# Substitutions in a nanobody against Methylococcus MCA0107

The target is the UPF0250 protein MCA0107 from Methylococcus. Every structure and binding effect described here is a computational prediction, not a measurement.

Target sequence: MSLDALLEFPCEFPIKVFGPAEGDFAASVEAAVRLAAPELEELGVAVRASGGGRFVAVTVTFIASSQAQIEAIYQRIGTLPGVLMVL

Starting nanobody: QVQLQESGGGLVQAGGSLRLTCALSERLSRRYVLGWFRQPPGKEREFVASLNNFGDLTHYTDSVKGRFTISRDNAENTLYLQMNSLKTEDTAVYYCAASDRRTLSDIDEFDYWGQGTQVTVSS

Folding the sequences together gives this model.
């Protein structure tokens, strides 16, 4: 597969979200994904400390069905309060 | 090994504009994220903007939203940061960076970094 080719769906797709270590940020990210893509059956969620503990990195991994699905998820996550970076 | 080189920095009055350019030594695949970071005087390096090389999805830190635009030109293998309505607090050394988003472990631990370009905003 060419690295420059369009994604072939379905495919496993990770999104990394960096945000505040306080509160329940990881739960907010998961909820945002579920709202943007209610059709998802499985959603992987991993949380790590970041920035010496001042932030958390939340990785959500899912089987993406389309470009539009990925875009909807990405945009919804980007509106969460306190998001520092969405990758 | 990807090499990144920033240019376009300089001295500008508040309210002015600058466009930063980052030349990449090679084309990067769609799994990479590209970004701009900055280090204000006496402070730690901080995130400014990112561009997901897949689908041109962007994210900005709150303090630059509506004023800064990240973009790319794949034909020229170049990343840009258009900075409008500049403020004195935007004074910093600006860095471009690139990383494979699957392996990125920390907010400022991108795989590849440029050497930086100074932006100074005077009142």
């Amino acid at each position: 597969m060419s690295l420059d080719a369009l994604l072939e769906f379905p495919c496993e797709f990770p999104i990394k979200v960096f945000g505040p270590a306080e509160g329940d940020f990881a739960a907010s990210v998961e909820a945002a994904v579920r709202l943007a893509a209610p059709e998802l059956e499985e959603l992987g969620v991993a949380v790590r400390a970041s920035g010496g503990g001042r932030f958390v990195a939340v990785t959500v991994t899912f089987i993406a069905s389309s470009q539009a699905q990925i875009e909807a998820i990405y945009q919804r996550i980007g509106t969460l309060p306190g998001v520092l970076m969405v990758l | 090994q990807v090499q990144l080189q920033e240019s376009g920095g300089g001295l500008v009055q508040a309210g002015g504009s600058l466009r930063l350019t980052c030349a990449l030594s090679e084309r990067l695949s769609r799994r990479y994220v590209l970004g701009w970071f900055r280090q204000p005087p006496g402070k730690e390096r901080e995130f400014v903007a990112s561009l997901n090389n897949f689908g041109d999805l962007t994210h900005y830190t709150d303090s630059v939203k509506g004023r800064f635009t990240i973009s790319r030109d794949n034909a020229e293998n170049t990343l840009y940061l258009q900075m409008n309505s500049l403020k004195t607090e935007d004074t910093a050394v600006y860095y471009c960076a690139a990383s494979d988003r699957r392996t990125l472990s920390d907010i400022d631990e991108f795989d590849y970094w440029g050497q930086g370009t100074q932006v100074t905003v005077s009142s």

Numbering runs sequentially along each chain, without an antibody numbering scheme. The starting design sits on the target's final strand, with binder Val33, Phe47, Ile107 and Phe110 gathered around target Leu84, Met85 and Leu87. CDR2 extends to the helix bearing target Tyr74, CDR3 reaches target Lys16 and Phe18, and CDR1 meets target Asp4. Each new design makes one substitution in the running best, initially this nanobody.

Design 1. R30S replaces a CDR1 arginine that hydrogen-bonds to the backbone of target Asp4. The substitution appears to impair predicted binding, so the starting design remains the running best. The variant cannot be placed confidently on the target. Serine may be too short to keep the bond, but there is no reliable structure to check.

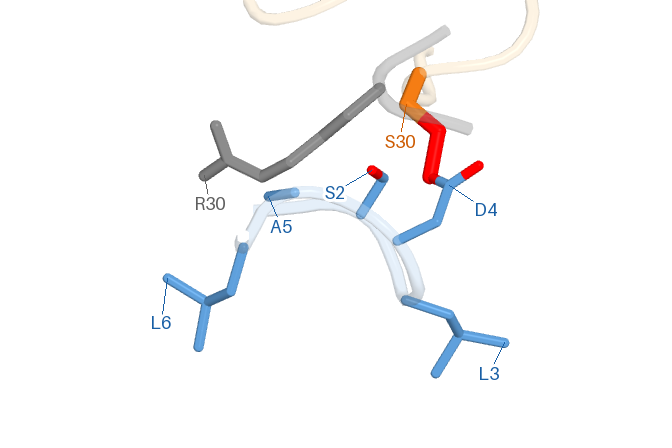
R30S beside target Leu3, Asp4 and Ala5, with the old side chain gray, the new one orange and target residues blue. Only one of the repeated predictions is pictured each time, with dashes for its possible hydrogen bonds; the discussion ignores those that don't recur across predictions.

Design 2. L104I alters a CDR3 leucine that rests on target Leu87 and bonds through its backbone to target Lys16. The predicted call is enhanced binding, and L104I is carried forward. Isoleucine keeps both contacts while the pose shifts: binder Asn52 takes over from binder Ser50 in bonding to the backbone of target Val86, and binder Phe54 meets target Tyr74. Branching nearer the backbone may seat the loop differently, with the benefit arising elsewhere.

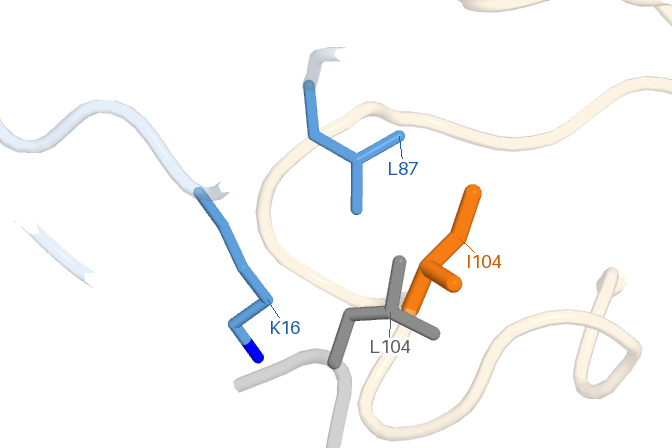
L104I with target Lys16 and Leu87.

Design 3. L57I changes a CDR2 leucine lying across target Tyr74, Gln75, Gly78 and Val86. Set against the running best, the variant is a weaker predicted binder and is dropped. Isoleucine retains only Tyr74, and binder Asn52, Gly55 and His59 each lose a hydrogen bond, though Asn52 finds another. The volume is unchanged, so shape probably matters against this helix.

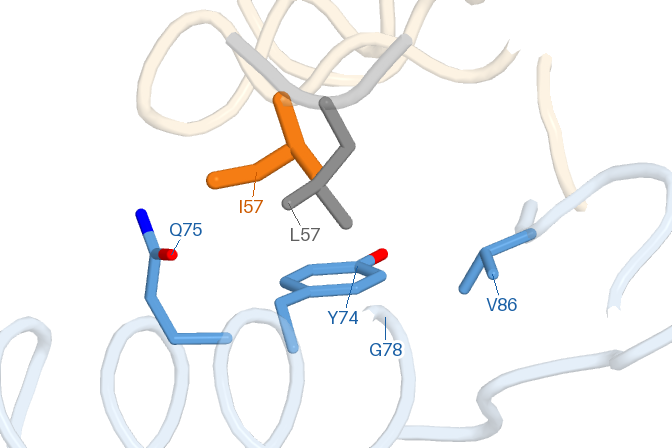
L57I with target Tyr74, Gln75, Gly78 and Val86.

Design 4. S105T adds a methyl group to a CDR3 serine that only grazes target Lys16, Phe18 and Arg48. As modeled, it greatly impairs binding and is discarded. No dependable pose emerges. Such faint contacts do not explain the loss, though threonine might disturb the loop's conformation.

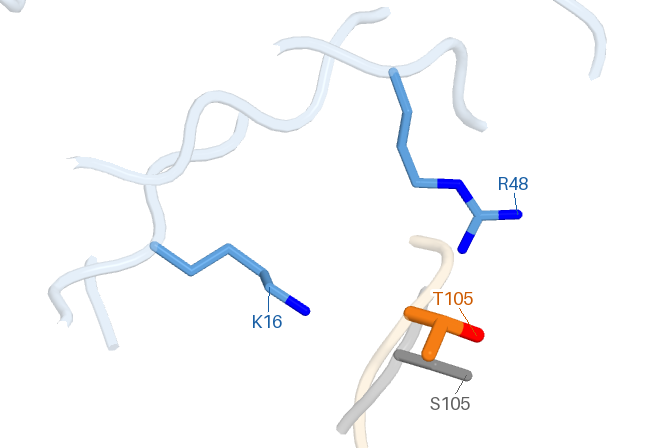
S105T with target Lys16 and Arg48.

Design 5. G55A gives a side chain to a CDR2 glycine whose backbone hydrogen-bonds to target Gln75. It appears to improve predicted binding greatly and joins the running best. Alanine preserves the bond and sets its methyl against target Tyr74. Elsewhere, binder Arg31 gains a bond to target Asp4, while binder Arg101 releases target Phe13 and Pro14. The methyl likely fills a small gap beside the ring, and it may also stiffen the loop.

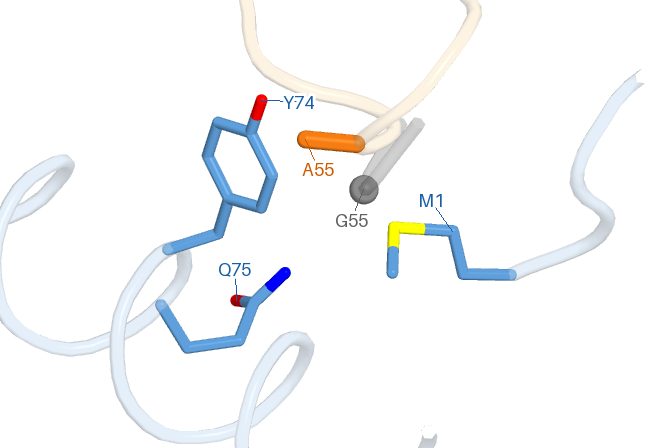
G55A with target Tyr74 and Gln75.

Design 6. S99T changes a CDR3 serine with no lasting hold on the target. The prediction is enhanced binding, and S99T is kept alongside L104I and G55A. Threonine makes no steady contact either, but binder Ile104 now reaches target Phe18, while binder Asp106 stops packing against target Ser50. The benefit is presumably indirect, through the shape of CDR3.

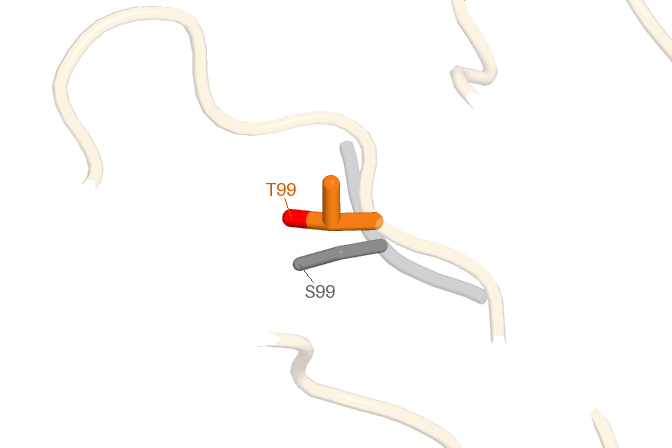
S99T, with no target residue close enough to be drawn.

Design 7. V33I enlarges a CDR1 valine that touches target Met85 and Leu87. The variant is predicted to bind about as well as the running best, which stays unchanged. Isoleucine meets the same two residues, suggesting that valine already covers this greasy spot adequately.

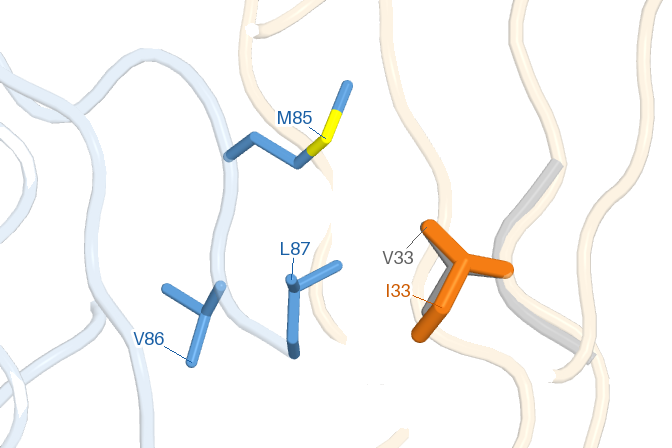
V33I with target Met85, Val86 and Leu87.

Design 8. N52F replaces the CDR2 asparagine bonded to the backbone of target Val86. In the model it weakens binding, and asparagine stays. The ring lies against target Tyr74, Val86 and Leu87 but cannot make the hydrogen bond, and binder Arg102 loses target Leu3. The added packing probably fails to repay the loss of a polar partner for the target's backbone.

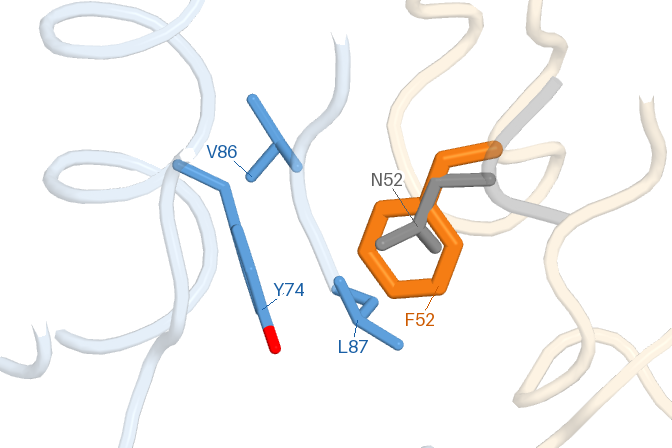
N52F with target Tyr74, Val86 and Leu87.

Design 9. L57R puts a charge in place of the leucine that now covers target Tyr74, Gly78 and Val86. It appears to impair predicted binding severely and is not kept. Arginine touches only target Gln75, and binder Arg30 and Arg31 lose bonds to target Asp4, including a salt bridge. A long, charged side chain seems poorly suited to this largely nonpolar patch.

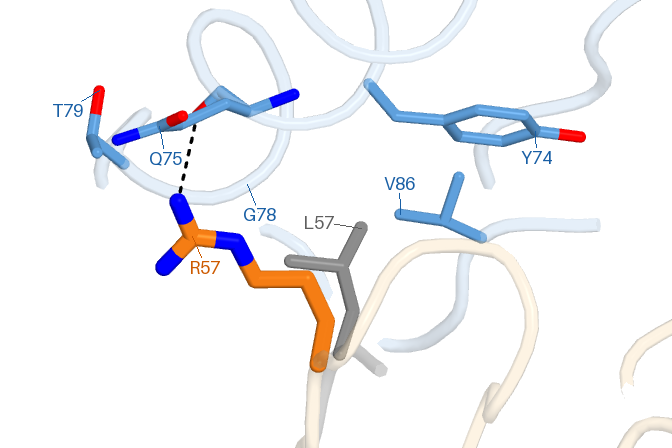
L57R with target Tyr74, Gln75, Gly78 and Val86.

Design 10. F110W enlarges the CDR3 ring resting on target Met85. The predicted call is sharply reduced binding, so the running best stands. Tryptophan still meets Met85, but binder Val33 loses it, and binder Arg31 loses its salt bridge to target Asp4. The extra bulk may push the surrounding interface out of place.

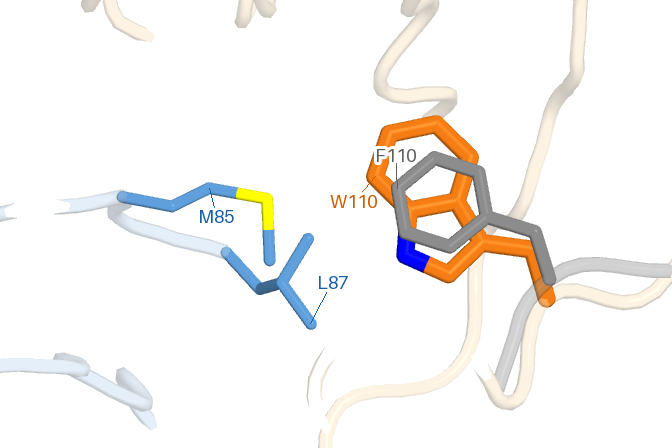
F110W with target Met85 and Leu87.

Design 11. F110A cuts that same ring, the partner of target Met85, down to a methyl. This variant is a far weaker predicted binder than the running best and is set aside. Alanine has no steady contact, and binder Ile107 also comes off Met85. The hydrophobic cluster probably needs more volume here.

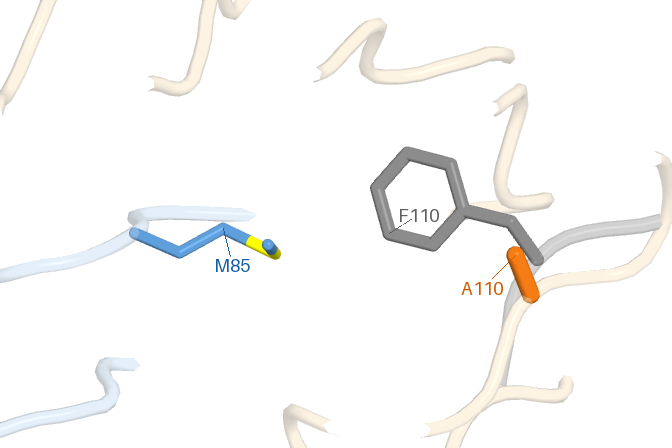
F110A with target Met85.

Design 12. R102F replaces a CDR3 arginine that lies along target Leu3 and Leu87 and hydrogen-bonds to target Tyr74. As modeled, it greatly impairs binding, and arginine is retained. Phenylalanine touches target Pro14 instead. Binder Arg101 picks up the Tyr74 bond, but binder Arg31 loses its hold on target Asp4. The site seems to favor a flexible nonpolar stem with a polar tip, which this ring cannot supply.

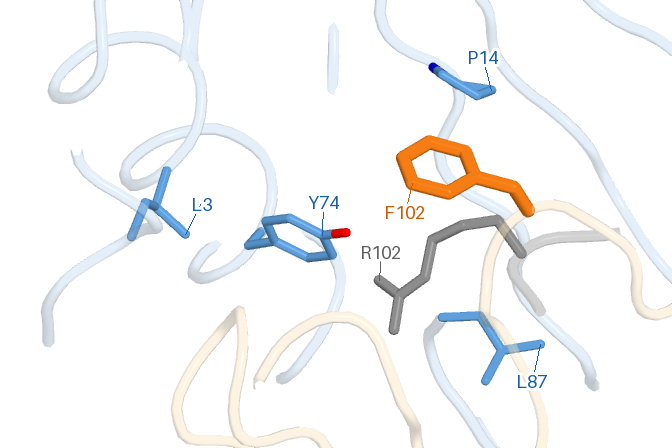
R102F with target Leu3, Pro14, Tyr74 and Leu87.

Design 13. S29T alters a CDR1 serine hydrogen-bonded to target Asp4. It appears to have little effect on predicted binding and is not adopted. Threonine keeps the bond and adds some packing against Asp4. The hydroxyl common to both residues is probably the useful part.

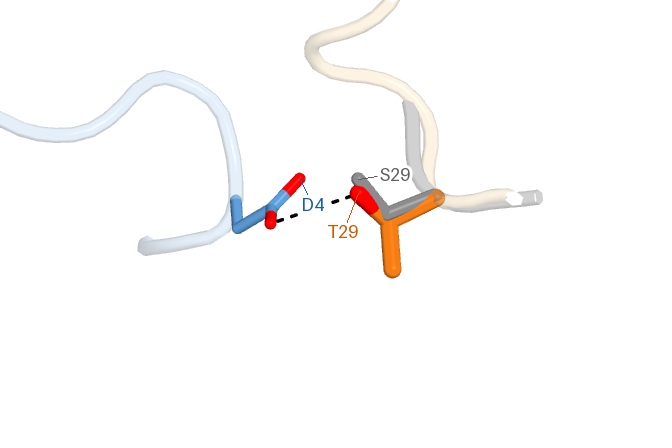
S29T with target Asp4.

Design 14. L57F places an aromatic ring where leucine contacts target Tyr74, Gly78 and Val86. The prediction is much weaker binding, so leucine stays. Phenylalanine reaches all three and target Gln75 too, yet binder Ser29 and Arg31 lose bonds to target Asp4. Accommodating the ring may displace the nanobody, with the cost falling on CDR1.

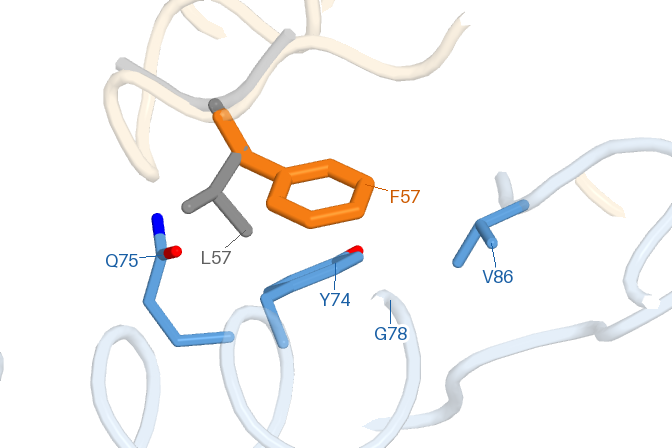
L57F with target Tyr74, Gln75, Gly78 and Val86, the old binder laid onto the new pose.

Design 15. R102N shortens the arginine that spans target Leu3, Tyr74 and Leu87. Against the running best, the variant is a far weaker predicted binder and is dropped. Asparagine holds no steady contact. Although binder Arg101 moves onto target Tyr74 and Leu87, binder Ile104 loses target Phe18 and binder Ile107 loses target Met85. Polarity without reach is apparently insufficient.

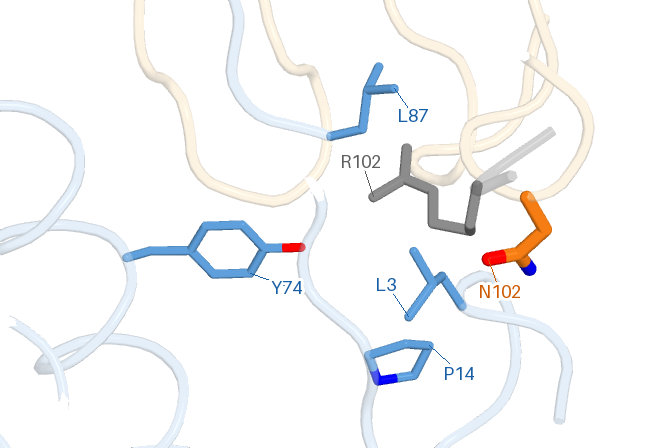
R102N with target Leu3, Pro14, Tyr74 and Leu87.

Design 16. F110L exchanges the ring on target Met85 for a branched aliphatic side chain. In the model, binding is essentially unaffected, and the running best keeps phenylalanine. Leucine only brushes Met85, and binder Arg30 loses its backbone bond to target Asp4. Taken with tryptophan and alanine, this suggests that moderate hydrophobic bulk matters more than aromaticity.

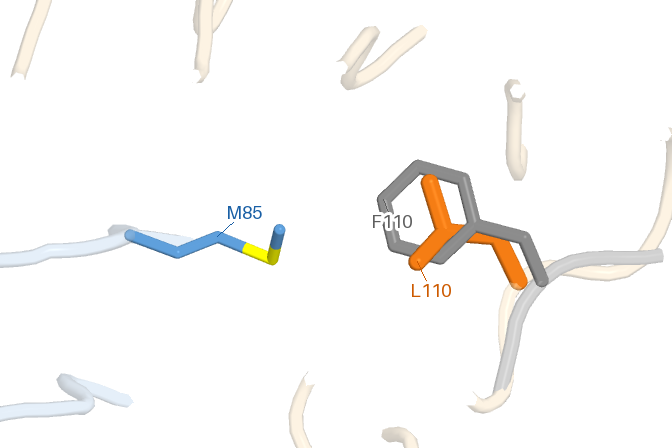
F110L with target Met85.

The overall best is design 6, carrying L104I, G55A and S99T. Its interface is modeled with confidence, and it is predicted to bind far better than the starting nanobody.

Final sequence: QVQLQESGGGLVQAGGSLRLTCALSERLSRRYVLGWFRQPPGKEREFVASLNNFADLTHYTDSVKGRFTISRDNAENTLYLQMNSLKTEDTAVYYCAATDRRTISDIDEFDYWGQGTQVTVSS

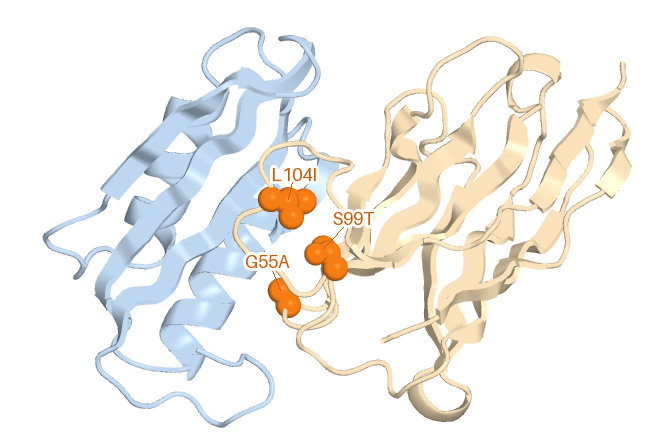
The whole final complex, with the target pale blue, the binder pale orange and the side chains that differ from the start as orange spheres.

The predictions favor a binder that covers target Leu84, Met85 and Leu87 with well-fitted hydrophobic side chains. On the binder, that means valine or isoleucine at 33, isoleucine at 104 and phenylalanine or leucine at 110, accompanied by Phe47 and Ile107, which are untested here. Against the target's Tyr74 helix, they favor alanine at binder position 55 and leucine at 57. Threonine at 99 appears to help without steady contact of its own.

The favored polar contacts are binder Asn52 to the backbone of target Val86, binder Arg102 to target Tyr74, and binder residues 29 to 31 around target Asp4, with serine or threonine at 29 and the arginines retained. Several of the largest predicted losses coincide with a loosened hold on Asp4, even when the substitution lies in another loop. The predictions argue against serine at binder position 30, phenylalanine at 52, isoleucine, arginine or phenylalanine at 57, phenylalanine or asparagine at 102, threonine at 105, and anything as small as alanine or as large as tryptophan at 110.